# Nanobody replacements against a CbiX/SirB domain protein

The target is a CbiX/SirB N-terminal domain-containing protein from Desulfomicrobiaceae.

Target sequence: MHGWIVLAHGSREPRARESFERLVARLGTMVPDRTVVPAYFSLGEPDLPTQVGSLAAAGVRHIRILPLFLLDGVHLRRDIPALVAELAQRWPAVEVRLEPGLHDDPGLLALLAQRLRG

Starting nanobody, numbered sequentially along the chain: QVQLQESGGGLVQAGGSLRLSCAASGSPYRPYLMGWYRQAPGKEREFVAGIRYYVITDYADSVKGRFTISRDNAKNTVYLQMNSLKPEDTAVYYCAVLEDPTESEDYYDEDDMDYWGQGTQVTVSS

Folding the sequences together gives this model.
Amino acid sequence: MHGWIVLAHGSREPRARESFERLVARLGTMVPDRTVVPAYFSLGEPDLPTQVGSLAAAGVRHIRILPLFLLDGVHLRRDIPALVAELAQRWPAVEVRLEPGLHDDPGLLALLAQRLRG
Amino acid sequence: QVQLQESGGGLVQAGGSLRLSCAASGSPYRPYLMGWYRQAPGKEREFVAGIRYYVITDYADSVKGRFTISRDNAKNTVYLQMNSLKPEDTAVYYCAVLEDPTESEDYYDEDDMDYWGQGTQVTVSS
């Protein structure tokens, strides 16, 4: 059984967090054979360690983390990989995998090009 | 705003132990990074121990093996267990919080911290 965490940076603004959570809920309805839950890197709850722990406690043994990041910044290159590595050590019976960010996704480029053409 | 309440300082003989606490309140989420710093008389404030990304612990070389940082997520409180205390550990100990991680290579740069406690005195007598 696979569990998916969609990971956002977070925000001090409640409407931004609510918008992200609605996006994740909608994604879950689009892939109903998977568990899809939100998490925050910062400035929101649940944070990533909490969500990994919750899925592991629920019996999920394969966790995939999709970072909802458009740019390949220092958090995506350094900080999130370090955090994921620490969590994998804390839950050795769980396979924790960090997916690539959206900055290299051909689907994102195609969407943006479509929007630019009008 | 985050408010920090420190406790557990005091006077102890060399070789003894103390446990400091720092409770954070006033935020709807747990602080991402919490750290302990200290300032001895006539010296610059220096990093002691920290917990970042909620789970990763780091220590200054001068305290490794003697001090342990831990966190109680339910109480939003960080603890510093100080064992084998030495007179050179005498200082005012400060709790600090960074709510949102920076892009800095120095995770514990004190100039980046968002909030500071008022400090608690630790005095280690010979």

All structures and binding outcomes here are computed predictions, and none was measured in an assay.

Trial 1. The binder's replacements are arginine 30 to histidine in CDR1 and glutamate 99 to methionine in CDR3. Predicted affinity worsens sharply, and the variant has no reliable placement on the target. In the starting design, the backbone of Arg30 hydrogen-bonds to target Glu45, while Glu99 forms a salt bridge with target Arg12 and a backbone hydrogen bond to target Ser42. Uncharged methionine cannot keep that salt bridge, a plausible cause, though histidine may contribute. The starting design remains the baseline.

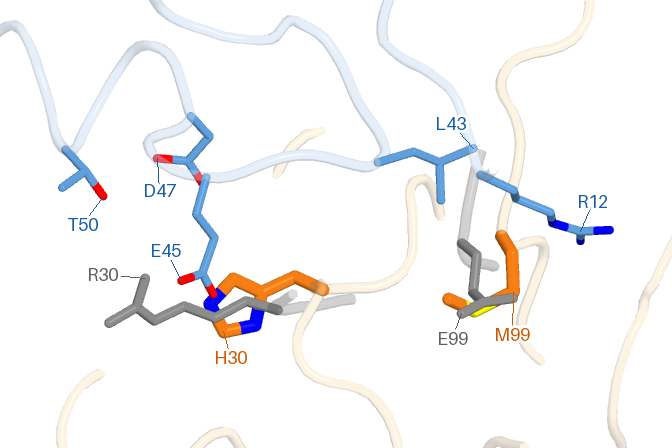
Glutamate 99 to methionine and arginine 30 to histidine near target Arg12, Glu45 and Asp47, with old side chains gray, new ones orange and target residues blue. In every panel, a dashed line is a polar contact in that particular model; the text counts only contacts that most of the models share.

Trial 2. Arginine 30 to lysine, with tyrosine 53 to methionine and tyrosine 54 to phenylalanine in CDR2, makes the binder bind better in the prediction. Lys30 trades the backbone bond to target Glu45 for a salt bridge with target Asp47 and a hydrogen bond to Thr50. Met53 still lies against target Phe41, Asp79 and Leu83, and Phe54 against Asp47 and Pro49, but the tyrosines' hydrogen bonds to Asp79 and the Phe41 backbone are gone. Binder Tyr29 also leaves target Gly44 and bonds to the Arg12 backbone. Nonpolar packing seems sufficient at 53 and 54, although no single replacement can claim the gain. All three enter the baseline.

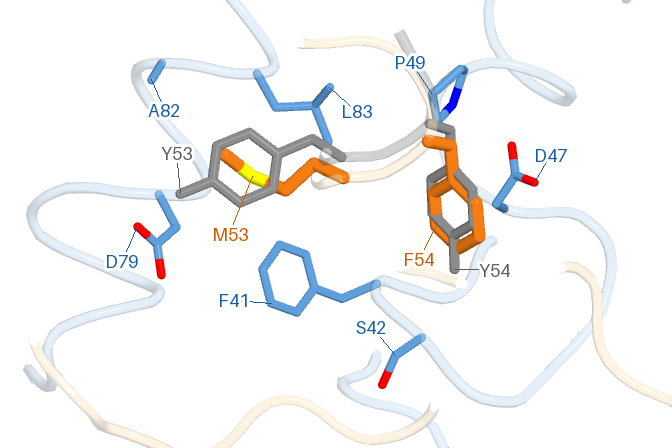
Tyrosine 53 to methionine and tyrosine 54 to phenylalanine near target Phe41, Asp47, Pro49, Asp79 and Leu83.

Trial 3. Against this baseline, the variant with phenylalanine 54 to tryptophan and isoleucine 56 to asparagine is predicted to bind far more weakly, with an uncertain pose. Binder Phe54 rests on target Asp47 and Pro49, and Ile56 on Ala82, Leu83 and Glu86 of a target helix. Tryptophan may be too bulky, or asparagine too polar for that partly hydrophobic surface. Neither is kept.

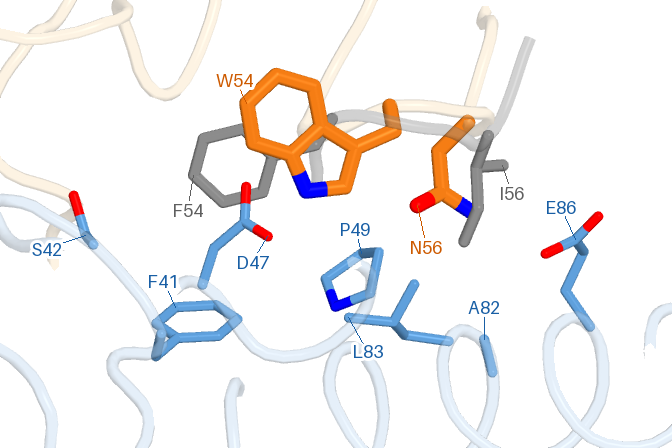
Phenylalanine 54 to tryptophan and isoleucine 56 to asparagine near target Asp47, Pro49, Leu83 and Glu86.

Trial 4. Applied to the baseline, tyrosine 29 to phenylalanine, isoleucine 56 to arginine and glutamate 99 to arginine strongly disfavor predicted binding. No dependable complex emerges. Binder Tyr29, in CDR1, hydrogen-bonds to target Arg17 and the Arg12 backbone while touching Leu43, and phenylalanine lacks its hydroxyl. Arg99 would put a positive charge opposite target Arg12, and Arg56 another on the helix contact. Any of these could matter, and the baseline stands.

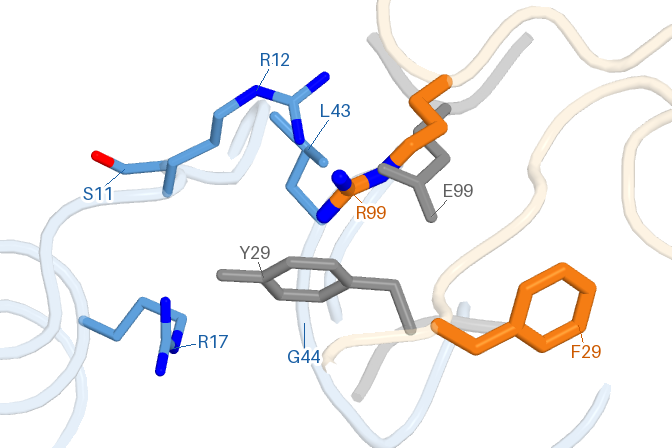
Tyrosine 29 to phenylalanine and glutamate 99 to arginine, overlaid on the baseline's pose near target Arg12, Arg17 and Leu43.

Trial 5. Here the replacements are tyrosine 29 to alanine, tyrosine 32 to glutamate and isoleucine 56 to leucine. Modelled affinity falls steeply, and the binder's position is unresolved. Alanine removes both ring and hydroxyl at 29, while glutamate brings a charge to where CDR1's Tyr32 meets target Phe41. Leucine is a mild change, but its effect is hidden by the others. All three are dropped.

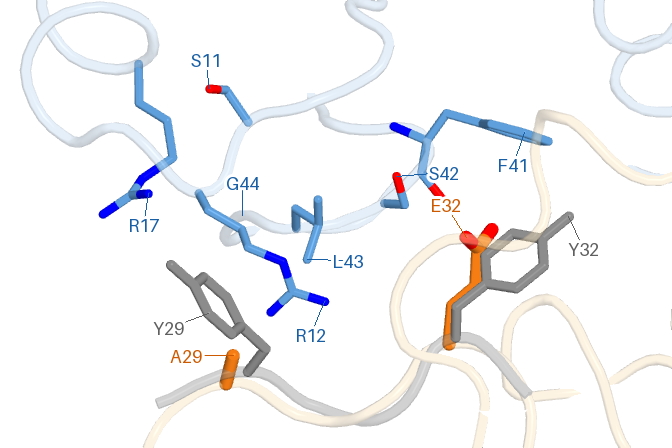
Tyrosine 29 to alanine and tyrosine 32 to glutamate, overlaid on the baseline's pose near target Arg12, Arg17 and Phe41.

Trial 6. Tyrosine 29 to aspartate with proline 101 to lysine is expected to make binding much worse, and gives no trustworthy pose. Binder Pro101, in CDR3, nestles against target Phe41, Ser42 and His75. Lysine swaps its compact, backbone-restraining ring for a flexible charged chain, which could unsettle the loop. Because Tyr29 goes too, the proline's share is unknown. The baseline is unchanged.

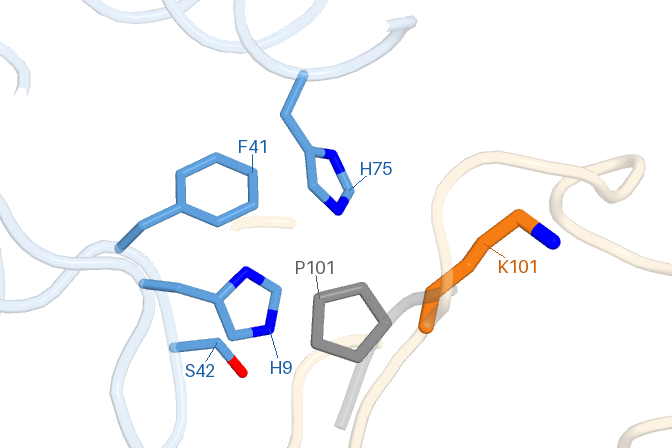
Proline 101 to lysine near target His9, Phe41, Ser42 and His75.

Trial 7. The variant with isoleucine 56 to lysine and threonine 102 to asparagine binds far more weakly than the baseline in the model, which cannot place it with confidence. Binder Thr102 hydrogen-bonds to target His75 through its backbone, something asparagine could in principle also do. Lysine might pair with target Glu86, but may cover Ala82 and Leu83 less well than branched isoleucine. The pair is set aside.

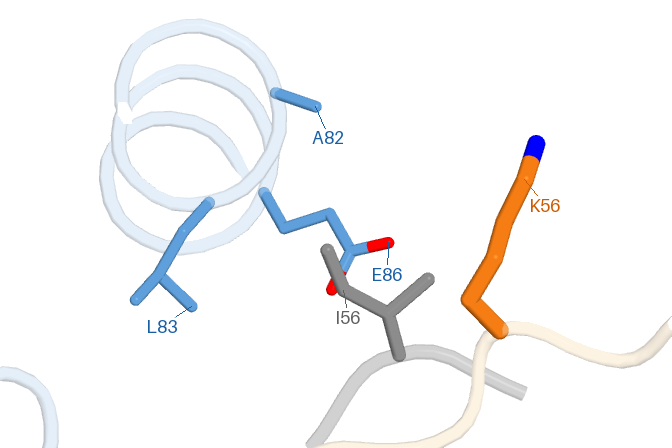
Isoleucine 56 to lysine near target Ala82, Leu83 and Glu86.

Trial 8. On its own, tyrosine 29 to arginine heavily disfavors computed binding and leaves the pose in doubt. This isolates position 29. Arginine is long and can donate hydrogen bonds, but it probably cannot reproduce the tyrosine's fit against target Leu43, and it brings positive charge toward target Arg12 and Arg17. Tyr29 stays.

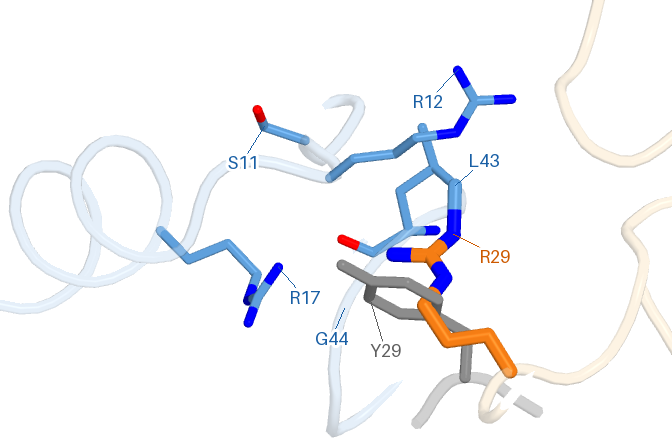
Tyrosine 29 to arginine near target Arg12, Arg17 and Leu43.

Trial 9. The binder receives tyrosine 29 to asparagine and lysine 30 to leucine. Predicted affinity drops greatly, with no settled binding position. Asparagine is polar but probably too short to span the tyrosine's contacts. Leucine can form neither Lys30's salt bridge with target Asp47 nor its side-chain hydrogen bond to Thr50. Either loss could loosen CDR1, and neither replacement is retained.

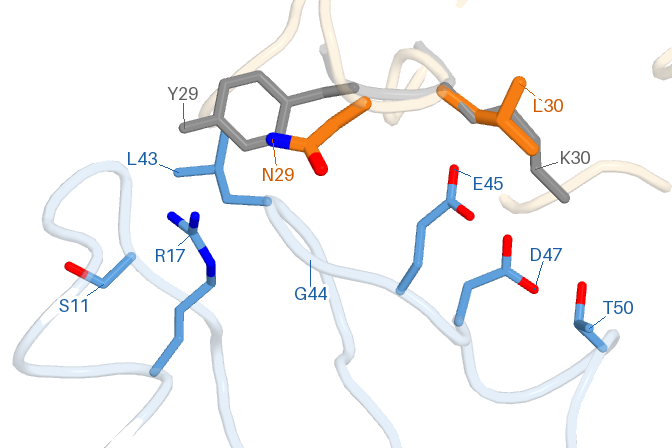
Tyrosine 29 to asparagine and lysine 30 to leucine, overlaid on the baseline's pose near target Arg17, Leu43, Asp47 and Thr50.

Trial 10. Tyrosine 29 to histidine, phenylalanine 54 to methionine and aspartate 100 to glutamine make the binder much worse in the prediction, and its placement is unreliable. Histidine offers a ring with less reach, and methionine removes the flat face lying on target Pro49. Binder Asp100 hydrogen-bonds to target His9 and touches Leu43, a fit that longer, neutral glutamine may disturb. These effects cannot be separated, and the baseline holds.

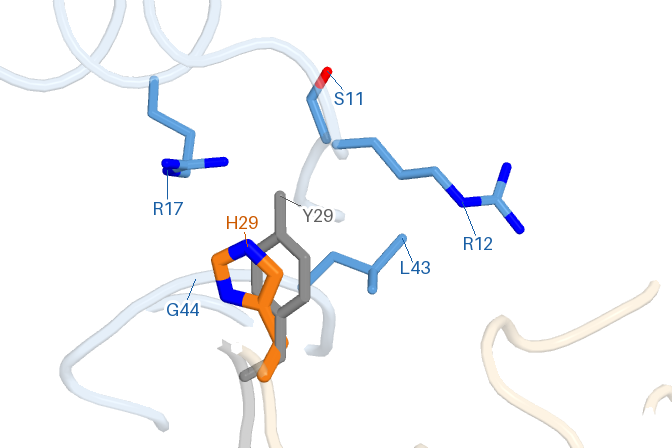
Tyrosine 29 to histidine near target Arg12, Arg17 and Leu43.

Trial 11. With tyrosine 32 to lysine and glutamate 99 to aspartate, the variant is modelled as far weaker than the baseline and lacks a convincing pose. Aspartate keeps the negative charge but is one carbon shorter, so it may not reach target Arg12. Lysine sets a charge beside nonpolar target Phe41, as glutamate did in trial 5. Both are discarded.

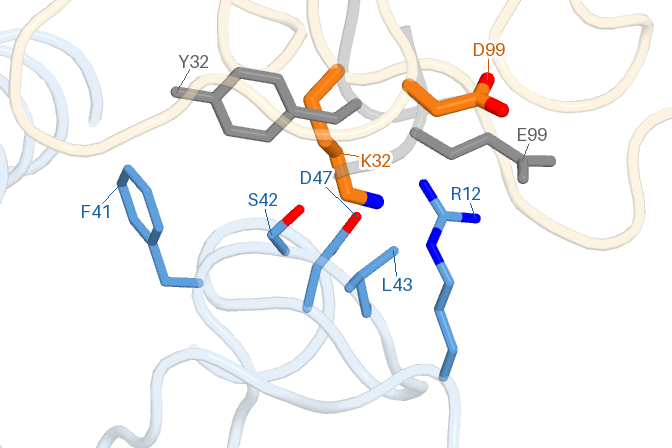
Tyrosine 32 to lysine and glutamate 99 to aspartate near target Arg12, Phe41 and Ser42.

Trial 12. Together, tyrosine 29 to alanine, glutamate 99 to arginine and glutamate 105 to aspartate strongly disfavor predicted binding, leaving the complex poorly defined. The first two remove side chains that engage target Arg12. Binder Glu105 makes a salt bridge and a backbone hydrogen bond with target Arg78, and shortening it might strain that pairing, though this combination cannot tell us. The baseline stays.

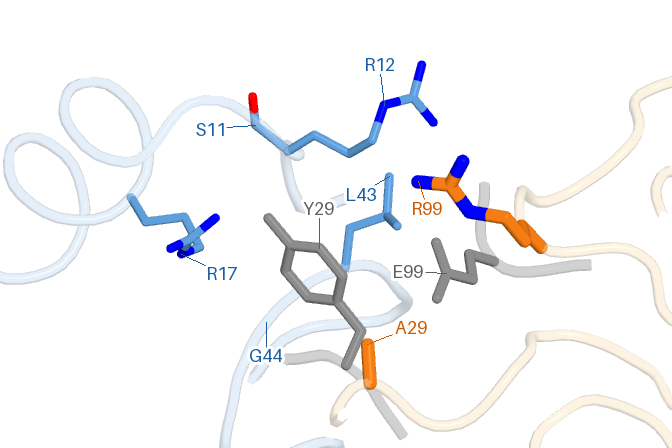
Tyrosine 29 to alanine and glutamate 99 to arginine near target Arg12, Arg17 and Leu43.

Trial 13. The sole replacement is tyrosine 32 to valine. Predicted affinity improves. The tyrosine touches target Phe41, whereas the valine sits against neighboring Ser42, so an aromatic ring is dispensable here. A small, uncharged side chain may let the surrounding loops settle more comfortably, although the contact swap alone does not explain the gain. Val32 joins the baseline.

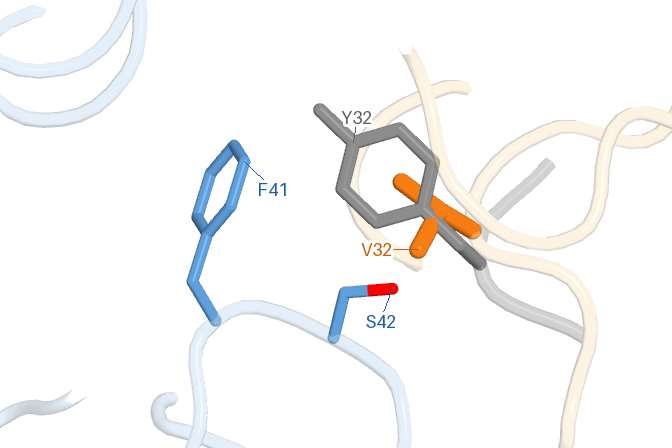
Tyrosine 32 to valine near target Phe41 and Ser42.

Trial 14. Phenylalanine 54 to valine, valine 55 to leucine and serine 104 to proline are expected to make the binder bind much worse, with no credible pose. Valine offers less surface to target Asp47 and Pro49. Leucine changes the branching where binder Val55 meets target Pro49 and Arg90. Proline restricts the backbone through which Ser104 hydrogen-bonds to target Arg78. Each is a possible cause, and none is carried forward.

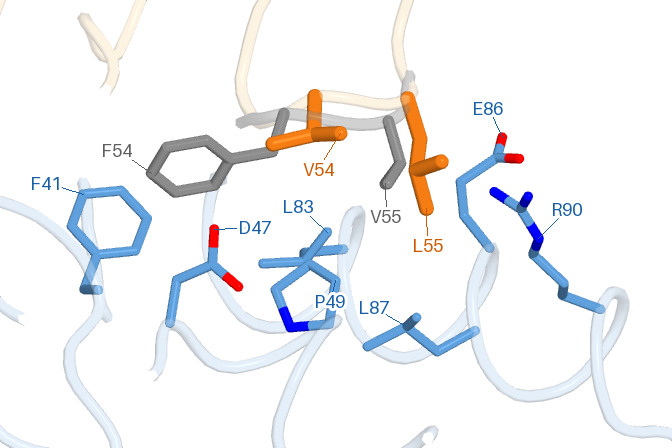
Valine 55 to leucine and phenylalanine 54 to valine near target Asp47, Pro49 and Arg90.

Trial 15. The variant with tyrosine 29 to aspartate, glutamate 103 to phenylalanine and tyrosine 107 to asparagine is predicted to be far weaker than the baseline, and its orientation is uncertain. Binder Glu103 lies along target Gly73 and Val74, hydrogen-bonding to the latter's backbone, which a phenylalanine side chain cannot do. Binder Tyr107 both touches and hydrogen-bonds to target Arg78 and Asp79, a reach asparagine probably lacks. Losing Tyr29 confounds both readings. The baseline is kept.

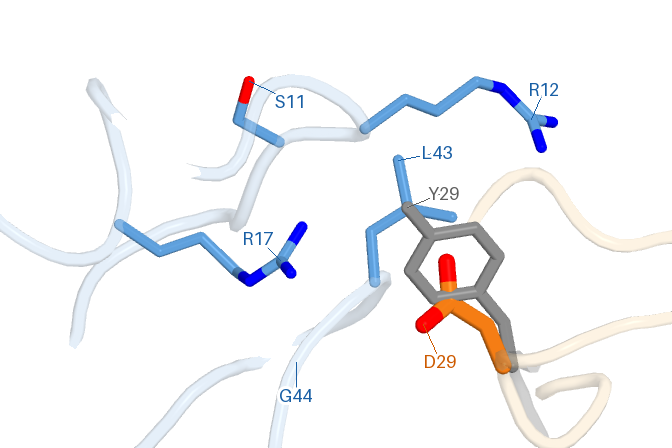
Tyrosine 29 to aspartate, overlaid on the baseline's pose near target Arg12, Arg17 and Leu43.

Trial 16. Applied alone, tyrosine 29 to aspartate severely disfavors modelled binding, again without a reliable pose. A negative charge might seem suited to target Arg12 and Arg17, but aspartate lacks the ring that now lies against Arg12 and Leu43. Shape and reach seem to matter more than charge. This replacement could by itself account for trial 15, and perhaps trial 6, so those say little about their other positions. Tyr29 remains.

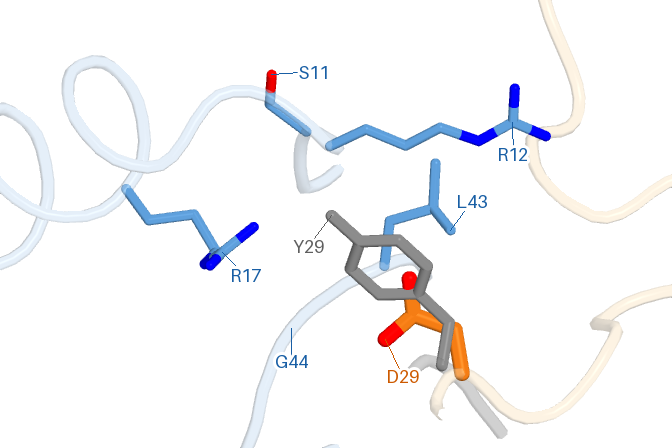
Tyrosine 29 to aspartate near target Arg12, Arg17 and Leu43.

Trial 17. The replacements are valine 55 to isoleucine and threonine 102 to asparagine. Computed affinity improves. Ile55 keeps valine's contacts with target Pro49 and Arg90, including the backbone hydrogen bond to Arg90, and extends to Leu83, Glu86 and Leu87. Asn102 only grazes target His75, as the threonine does in this baseline, and binder Val32 loses touch with target Ser42. Fuller packing at 55 is the likelier explanation, though it is not tested alone. Asparagine's acceptance here also casts suspicion on Lys56 in trial 7. Both replacements are kept.

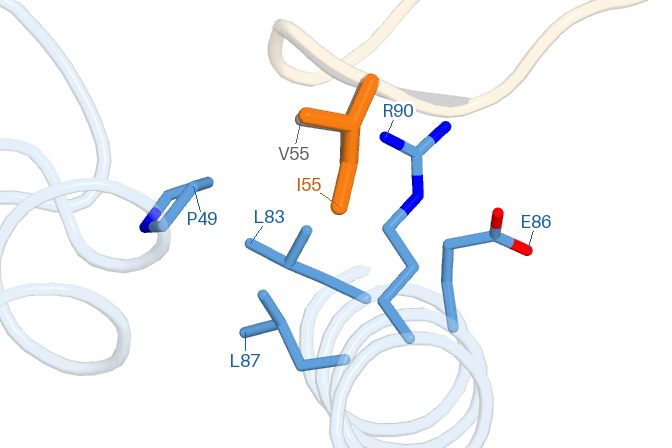
Valine 55 to isoleucine near target Pro49, Leu83, Glu86, Leu87 and Arg90.

The best design overall comes from trial 17 and carries Lys30, Val32, Met53, Phe54, Ile55 and Asn102. It is predicted to bind far better than the starting nanobody, with a confidently modelled interface.

Final sequence: QVQLQESGGGLVQAGGSLRLSCAASGSPYKPVLMGWYRQAPGKEREFVAGIRMFIITDYADSVKGRFTISRDNAKNTVYLQMNSLKPEDTAVYYCAVLEDPNESEDYYDEDDMDYWGQGTQVTVSS

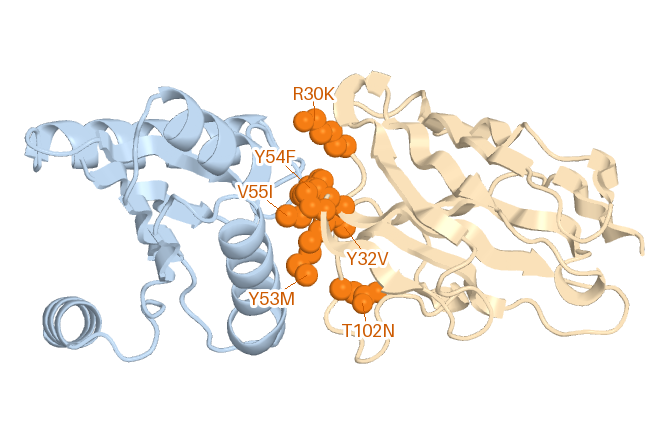
The whole final complex, with the target pale blue, the binder pale orange and side chains that differ from the start as orange spheres.

Against this target, the predictions favor tyrosine at binder position 29, with its ring against target Arg12 and Leu43 and a hydrogen bond to the Arg12 backbone. They also favor complementary charges, with binder Lys30 facing target Asp47 and binder Glu99 facing target Arg12, and a small, uncharged valine at 32.

In CDR2, they favor nonpolar side chains: Met53 on target Phe41, Asp79 and Leu83, Phe54 on Asp47 and Pro49, Ile55 between Pro49 and the helix bearing Leu87, and Ile56 on Ala82 and Glu86. CDR3 supplies a more polar fit, with binder Asp100 bonding to target His9 and Ser42, Pro101 resting on Phe41 and His75, Glu103 on Val74, and Ser104 and Tyr107 engaging Arg78.

The clearest thing to avoid is replacing Tyr29, since every variant lacking it fares far worse in the predictions. Changing Glu99 or Ile56, putting a charge at 32, or altering the size of Phe54 also looks unfavorable, though that evidence comes only from combined replacements.